# Antibody mutants against a heavy-metal-associated domain

The target is a heavy-metal-associated domain-containing protein from Candidatus Onthousia.

Target sequence: MKIKYNVSNMHCTGCENRIKNSLKMIKGVKSVLADYNTGEVIVELKNEKVSEKIKELLNNLEFPVTSEEIVK

Starting antibody Fv, numbered sequentially along each chain: VH: QVQLQQSGPEDVKPGASVKISCKASGYSFTSSYGPSNWVKQSPGKGLEWLAHINVNGGTYYNPSLKSRATLTVDKSSSTVYLELRSLTSEDSSVYYCARTDRLRYGNAFAYWGQGTTVTVSS VL: DIVMTQTPSSLPVSLGDQASISCRSSQSLSLDGGNSALEWYLQKPGQSPKLLIYKASNLASGVPDRFSGSGSGTDFTLKISRVEAEDLGIYYCFQSYDSTKTFGAGTKLELK

Backbone model:
């Protein structure tokens, strides 16, 4: 399944890189896209329970999630 | 082909405000609209990045602006505005808008406006 | 802020010369996959800047292959294998790694 997270504070290429590198280390994450042009992080994940870990890590990296939606 | 058209030159007095527009054409409004960036050019300093506004309205401003700038977007006209307030002679410059083309060039500034000259004089 | 140091500030050449411009960043610009958050722009007199090279080494569309970019980490180089008259102007390196993006001070490529 894919979830699109809208995050704040992502304003640079280095920000995108940190998000991608950190999230791909979470068990159950298959792929990560981060784009500061939109403020969006799109994650392909195994199941919805992985999303709680993703949101916690994004918040700890100071990119808090402001909204999310499931993408087909 | 993507084109960025900026508003014309501005002659203003110290302490005034200006609002520069940048209108995009030649692309789909929603699918290829990247963040709009603004760049200042002073003869003695070269290029200085000022700010960006992303597709969702998120902004980041160079601290050098000292909170004197505001970016806004009119999506219906594909136009981005840079407002600069409390102008001094040090704000006399050419101001460029620029935007990315994520699919072709990542986060590089692929498209540039023609520039808007702002002159601040007593 | 990430400081971008370009050398030289002025580069006088004859047409047909090889040209080399250095850009050094105060912090690493490295990304995954061997990419770097570094661009090169050319501004010709009276014109807007134009993208030449993105991610340190990739040529933008329409840029002749006599241009090349190389480097990683903190050290980057733009080379022109054979300078033509249309190549004259001011070259800027640029980083988008940090939220406050910065340009180098520029290198003026000019005829001797």
């Amino acid at each position: 399944m894919k979830i699109k997270y809208n995050v704040s504070n992502m304003h640079c290429t280095g920000c995108e890189n940190r998000i991608k590198n950190s999230l791909k280390m979470i068990k159950g994450v298959k792929s990560v896209l981060a784009d500061y042009n939109t403020g969006e992080v799109i994650v392909e994940l195994k199941n919805e329970k992985v999303s709680e870990k993703i949101k916690e890590l994004l918040n700890n990296l100071e990119f808090p999630v402001t909204s999310e939606e499931i993408v087909k | 082909q993507v084109q960025l058209q900026q508003s014309g030159p501005e002659d203003v007095k110290p302490g005034a405000s200006v609002k520069i527009s940048c209108k995009a054409s030649g692309y789909s409004f929603t699918s290829s609209y990247g963040p709009s960036n603004w760049v200042k050019q002073s003869p003695g300093k070269g290029l200085e990045w000022l700010a960006h506004i992303n597709v969702n309205g998120g902004t980041y401003y160079n601290p050098s602006l000292k909170s004197r700038a505001t970016l806004t977007v009119d999506k219906s006209s594909s136009t981005v505005y840079l407002e600069l307030r409390s102008l001094t002679s040090e704000d006399s410059s050419v101001y460029y808008c620029a935007r990315t083309d994520r699919l072709r060039y990542g986060n590089a500034f692929a498209y540039w406006g023609q520039g808007t000259t702002v002159t601040v004089s007593s | 802020d990430i400081v971008m140091t370009q050398t030289p500030s002025s580069l006088p050449v004859s047409l047909g010369d090889q040209a080399s411009i250095s850009c050094r960043s105060s912090q690493s610009l490295s990304l995954d996959g061997g990419n770097s958050a570094l661009e090169w722009y050319l501004q010709k007199p009276g014109q807007s800047p134009k993208l030449l090279i993105y991610k340190a080494s990739n040529l933008a569309s329409g840029v002749p292959d006599r241009f090349s970019g190389s480097g990683s980490g903190t050290d980057f180089t733009l080379k022109i294998s054979r300078v033509e008259a249309e190549d004259l102007g001011i070259y800027y390196c640029f980083q988008s790694y940090d939220s406050t993006k910065t340009f180098g001070a520029g290198t003026k490529l000019e005829l001797k």

All structures and binding outcomes here are computer predictions, not measurements.

## Light S96F/D98S

In CDR-L3, light S96 hydrogen-bonds to target T13 through backbone and side chain, while light D98 grazes target C12. How does a mutant with phenylalanine and serine here fare?

It scores far below the parent, the best design so far. F96 packs on T13 but keeps only a backbone hydrogen bond, and S98 still just grazes C12. Heavy R102 and N107 also lose polar contacts. The ring may disturb the bonding around T13, though neither change is tested alone.

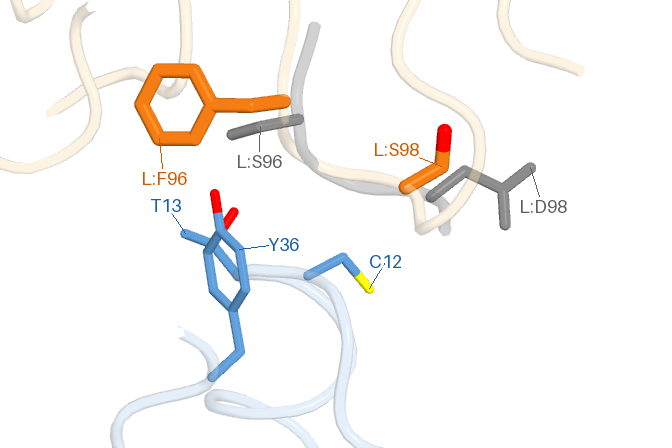
Light S96F/D98S near target C12, T13 and Y36, with old side chains gray, new ones orange and target residues blue. In every panel, a dashed line is a polar contact in that particular model; some don't hold up in repeat predictions, and the text doesn't count them.

## Light S99V

Light S99, also in CDR-L3, only brushes target H11, C12 and C15. What does valine do here?

Predicted affinity decreases. V99 packs on C12 alone, so a short, branched side chain may fit this site poorly despite the added contact.

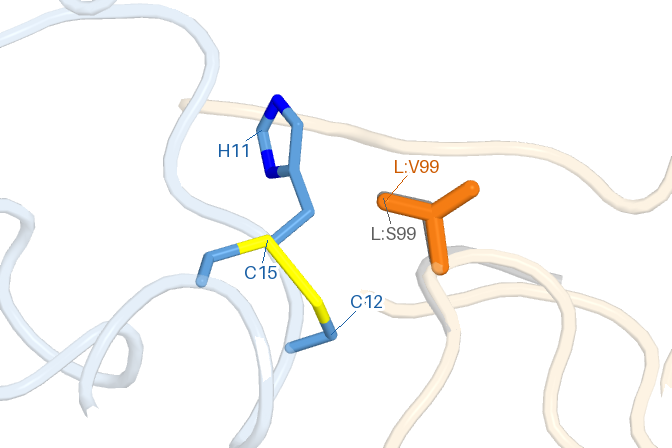
Light S99V beside target H11, C12 and C15.

## Heavy V55Q, light L31H

Heavy V55 in CDR-H2 makes a backbone hydrogen bond with target N37, and light L31 in CDR-L1 packs on target T13 and N17. What if both become polar?

The mutant scores below the parent. Both positions keep their contacts, and Q55 adds packing on target T38. Elsewhere, the light chain gains contacts, but hydrogen bonds to target E16, N21 and A34 disappear, perhaps outweighing the gains.

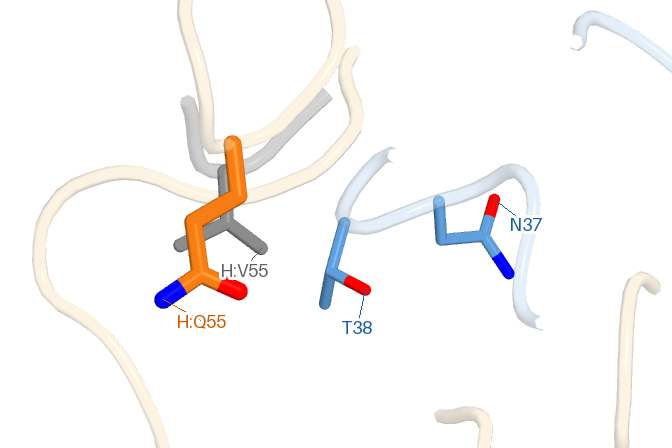
Heavy V55Q with target N37 and T38.

## Heavy R102Y, light D32F

Heavy R102 in CDR-H3 forms salt bridges with target E16 and D35 and bonds to the backbone of A34. Light D32 in CDR-L1 bonds to target N17 and N21 and pairs with K24. Can aromatic rings stand in for these charges?

Predicted affinity falls. Y102 keeps the A34 bond, and F32 keeps the backbone bond to N17 and packs on N21. The salt bridges are gone, which likely explains the decrease, though the cost cannot be split between the changes.

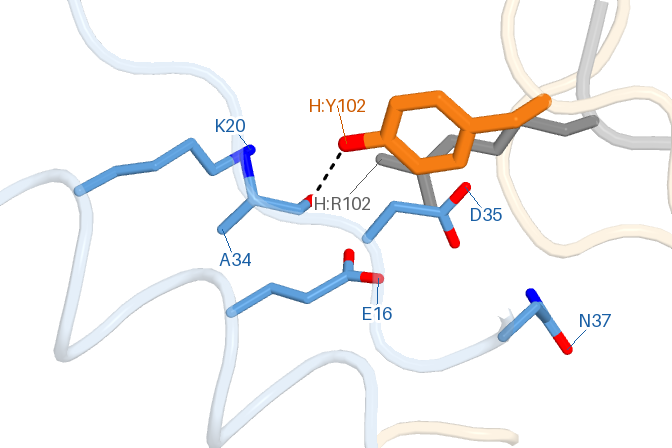
Heavy R102Y among target E16, A34 and D35.

## Heavy N54P/Y60I, light S30H

In CDR-H2, heavy N54 packs on target N37 and heavy Y60 on target H11. Light S30 in CDR-L1 skims target N17. What follows from proline, isoleucine and histidine at these positions?

This mutant scores far below the parent. The new residues touch the same partners, but heavy H52 leaves target H11 and bonds to N37, while heavy N56 gains bonds to target T38 and E40. Proline's rigidity or the loss of the tyrosine ring may shift the loop and weaken its hold on H11.

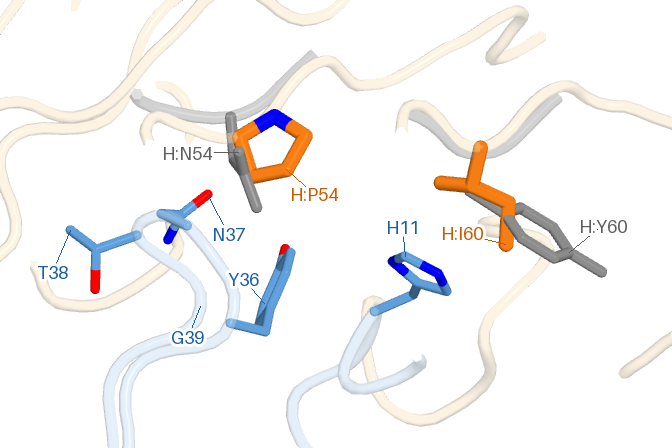
Heavy N54P/Y60I near target H11, Y36, N37 and T38.

## Light S30R

Light S30 makes only glancing contact with target N17. Does a long, positive side chain make a difference?

Predicted affinity is essentially unchanged, and the parent stays. R30 hardly reaches N17 either, suggesting that this position lies at the rim of the interface.

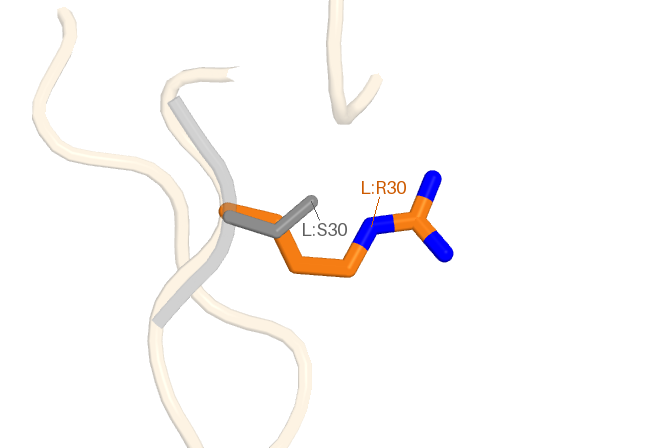
Light S30R, with no target residue near enough to draw.

## Heavy T59Y/R102T, light S99N

Heavy T59 in CDR-H2 brushes target H11, heavy R102 pairs with target E16 and D35, and light S99 lies loosely by target H11, C12 and C15. How do tyrosine, threonine and asparagine compare?

Together they score below the parent. Y59 and N99 add no firm contact, while T102 only grazes target D35 and N37. Threonine is short and neutral, so the lost salt bridges are a plausible cause.

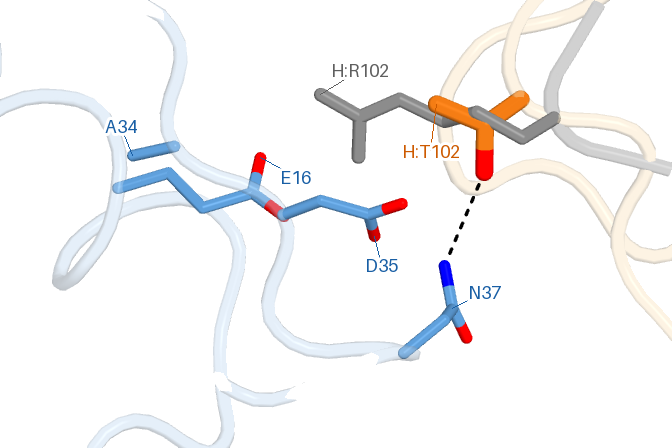
Heavy R102T with target E16, A34, D35 and N37.

## Heavy N107F, light L31I

Heavy N107 in CDR-H3 hydrogen-bonds to target T13, E16 and N37 and packs on Y36. Light L31 rests on target T13 and N17. What happens with phenylalanine and isoleucine?

Predicted affinity decreases sharply. I31 keeps leucine's contacts, and F107 packs against all of asparagine's partners but bonds to none. Covering polar groups, especially charged E16, with a nonpolar ring is probably costly, although isoleucine may share the blame.

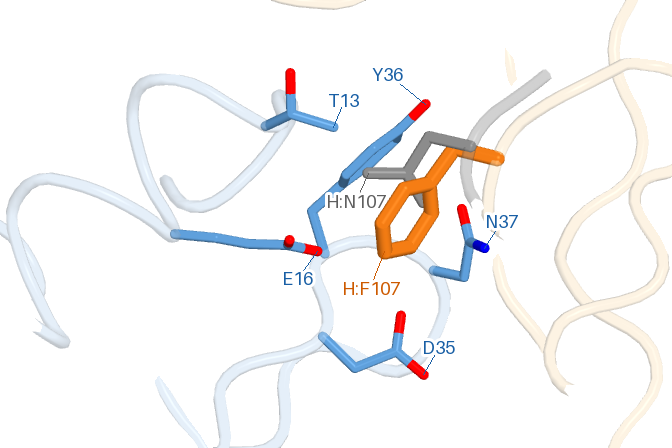
Heavy N107F amid target T13, E16, Y36 and N37.

## Heavy Y60W/R102Q, light L31M

Heavy Y60 lies against target H11, heavy R102 bridges target E16 and D35, and light L31 covers target T13 and N17. How does the antibody respond to tryptophan, glutamine and methionine?

It scores far below the parent, and no reliable bound arrangement emerges. Losing the positive charge may contribute, but there are no trustworthy contacts to explain the result.

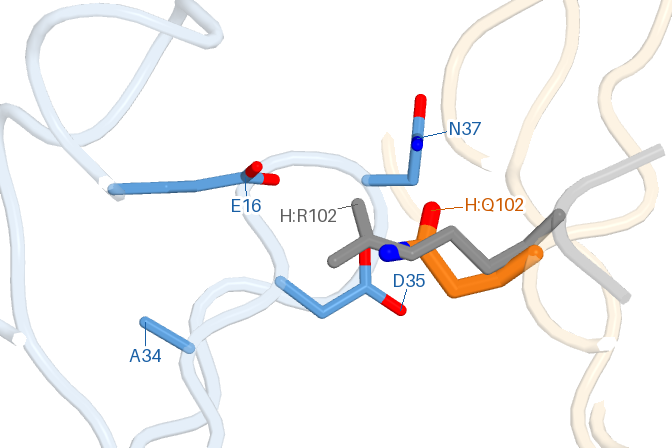
Heavy R102Q with target E16, A34, D35 and N37.

## Light S96R

Light S96 holds target T13 with backbone and side-chain hydrogen bonds. What does arginine do in its place?

Predicted affinity drops steeply. R96 still bonds to T13 and adds a bond to target Y36, but heavy R102 loses its salt bridge with target E16. The long, charged side chain may unsettle that neighboring network.

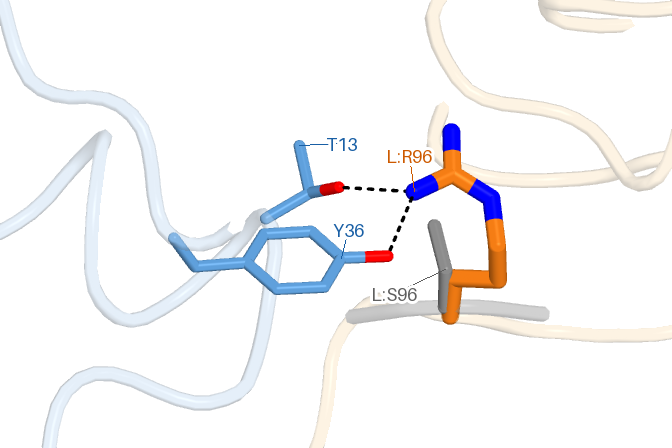
Light S96R beside target T13 and Y36.

## Light S99F

Light S99 sits near target H11, C12 and C15 with little contact. How does phenylalanine fare here?

The mutant scores above the parent and replaces it. F99 packs on target N9, H11, C12 and C15, and light K101 gains packing on C12, although heavy H52 loses its packing on H11. A broad ring seems to cover this loop and the start of the helix in a way that valine and asparagine cannot.

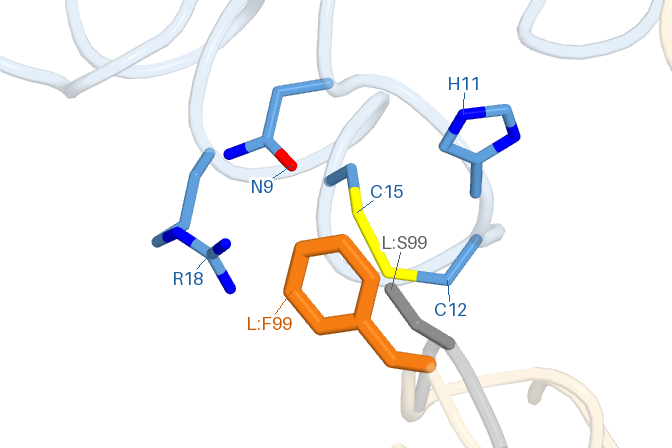
Light S99F with target N9, H11, C12 and C15.

## Heavy S32G

Heavy S32 in CDR-H1 has no steady contact with the target. Does removing its side chain matter?

The mutant scores about level with the parent, so the change is not kept. G32 makes no steady contact either, and heavy H52 regains packing on target H11 without evident benefit.

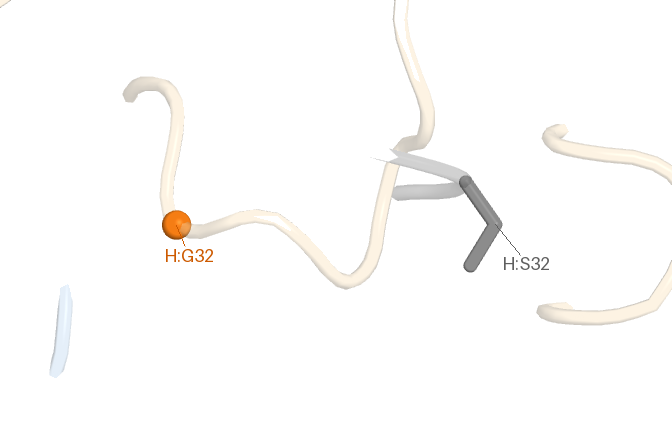
Heavy S32G, with the old binder laid onto the new pose and no target residue close enough to draw.

## Heavy T100Y, light L31R

Heavy T100 in CDR-H3 bonds to and packs on target N37, while light L31 packs on target T13 and N17. What comes of tyrosine and arginine here?

Predicted affinity decreases greatly, and the complex has no dependable pose. Either larger side chain could crowd the interface, but the cause remains unresolved.

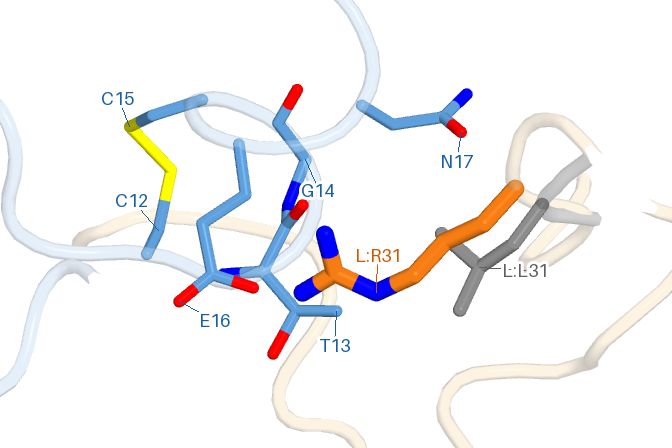
Light L31R, laid onto the earlier design's pose, near target T13, G14, E16 and N17.

## Heavy N56K, light S96D

Heavy N56 in CDR-H2 bonds to the backbone of target T38, and light S96 bonds to target T13. What is the effect of a positive charge at the first and a negative one at the second?

Predicted affinity increases, and this mutant becomes the parent. K56 reaches the target's strands, bonding to N6 and forming a salt bridge with E40. D96 keeps bonding to T13 and also bonds to and packs on target Y36. Both changes add polar contacts, so either or both may account for the gain.

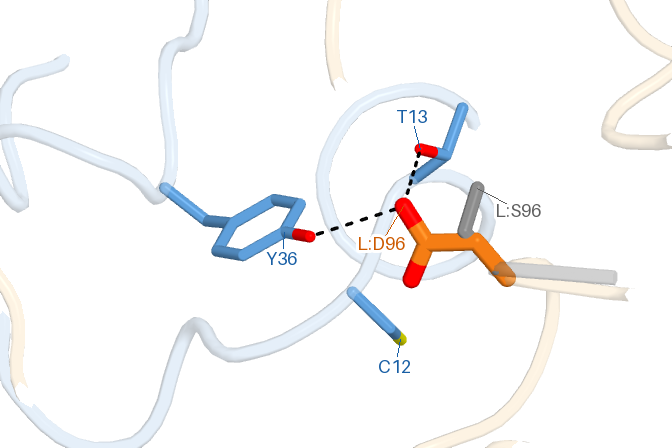
Light S96D with target C12, T13 and Y36.

## Heavy N54L, light D96H/F99Y

Heavy N54 packs on target N37, light D96 bonds to target T13 and Y36, and light F99 spans target N9, H11, C12 and C15. How do leucine, histidine and tyrosine perform?

They score above the parent, and all are carried forward. L54 packs on target H11 and Y36 as well as N37. H96 leaves Y36 but packs on T13 and gains a backbone bond to it. Y99 keeps packing on H11, C12 and C15 while hydrogen-bonding to the backbone and side chain of N9. These gains likely outweigh losses elsewhere, including light D32's bond to target N21, but no single change can be credited.

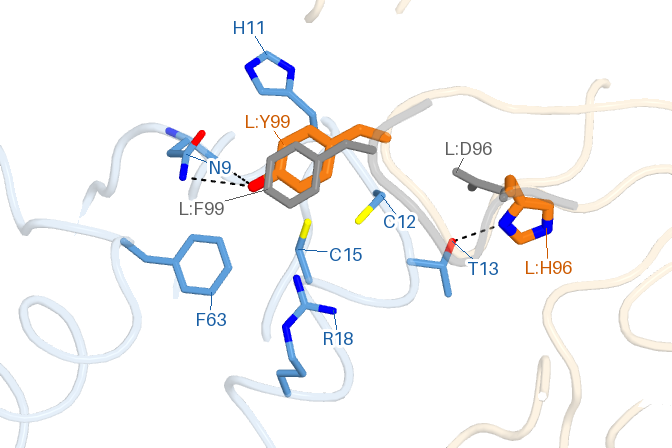
Light F99Y/D96H near target N9, H11, C12, T13 and C15.

## Heavy R102K

Heavy R102 pairs with target E16 and D35 and bonds to the backbone of A34. Can lysine do the same job?

Predicted affinity holds about steady, and the parent keeps arginine. K102 retains both salt bridges but loses the A34 bond, suggesting that the charge matters more than that bond.

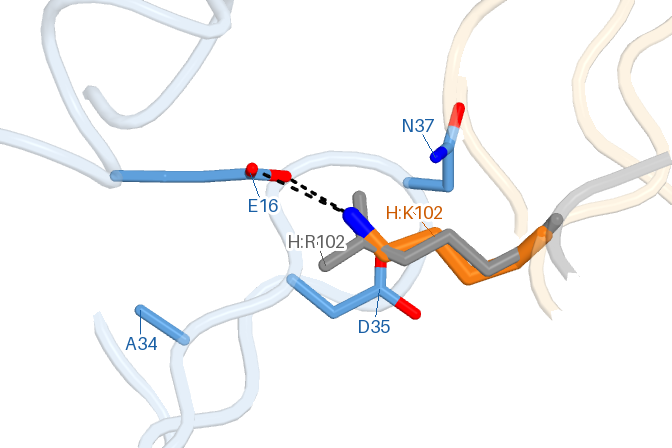
Heavy R102K with target E16, A34 and D35.

## What this target wants from a binder

The best design carries heavy N54L/N56K and light S96H/S99Y. It scores far above the starting antibody and has a confidently predicted interface.

Final sequence: VH: QVQLQQSGPEDVKPGASVKISCKASGYSFTSSYGPSNWVKQSPGKGLEWLAHILVKGGTYYNPSLKSRATLTVDKSSSTVYLELRSLTSEDSSVYYCARTDRLRYGNAFAYWGQGTTVTVSS VL: DIVMTQTPSSLPVSLGDQASISCRSSQSLSLDGGNSALEWYLQKPGQSPKLLIYKASNLASGVPDRFSGSGSGTDFTLKISRVEAEDLGIYYCFQHYDYTKTFGAGTKLELK

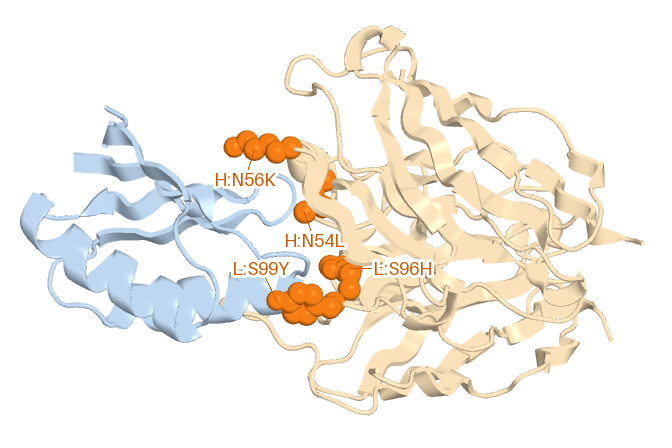
The final complex, with the target pale blue, the binder pale orange and side chains that differ from the start as orange spheres.

The predictions favor an aromatic ring at light 99, covering target H11, C12 and C15, with tyrosine also bonding to N9. Light 96 appears to need a polar side chain that bonds to target T13 without disrupting its neighbors: serine, aspartate and histidine all serve.

In CDR-H3, they favor arginine or lysine at heavy 102, facing target E16 and D35, and asparagine at heavy 107, bonding to target T13, E16 and N37. In CDR-H2, the best design packs heavy L54, H52 and Y60 around target H11 and pairs heavy K56 with target E40. Light L31 and D32 hold the target's helix through packing and a salt bridge to K24. Apart from light 99 and heavy 102, these choices rest mainly on contacts and combined changes.

The predictions disfavor arginine at light 96 and valine at light 99. Mutants that neutralize heavy 102, replace light L31, or put a ring at heavy 100 or 107 also score below their parents, always alongside other changes. Above all, the predictions favor added packing that leaves the hydrogen bonds and salt bridges around target T13 and E16 intact.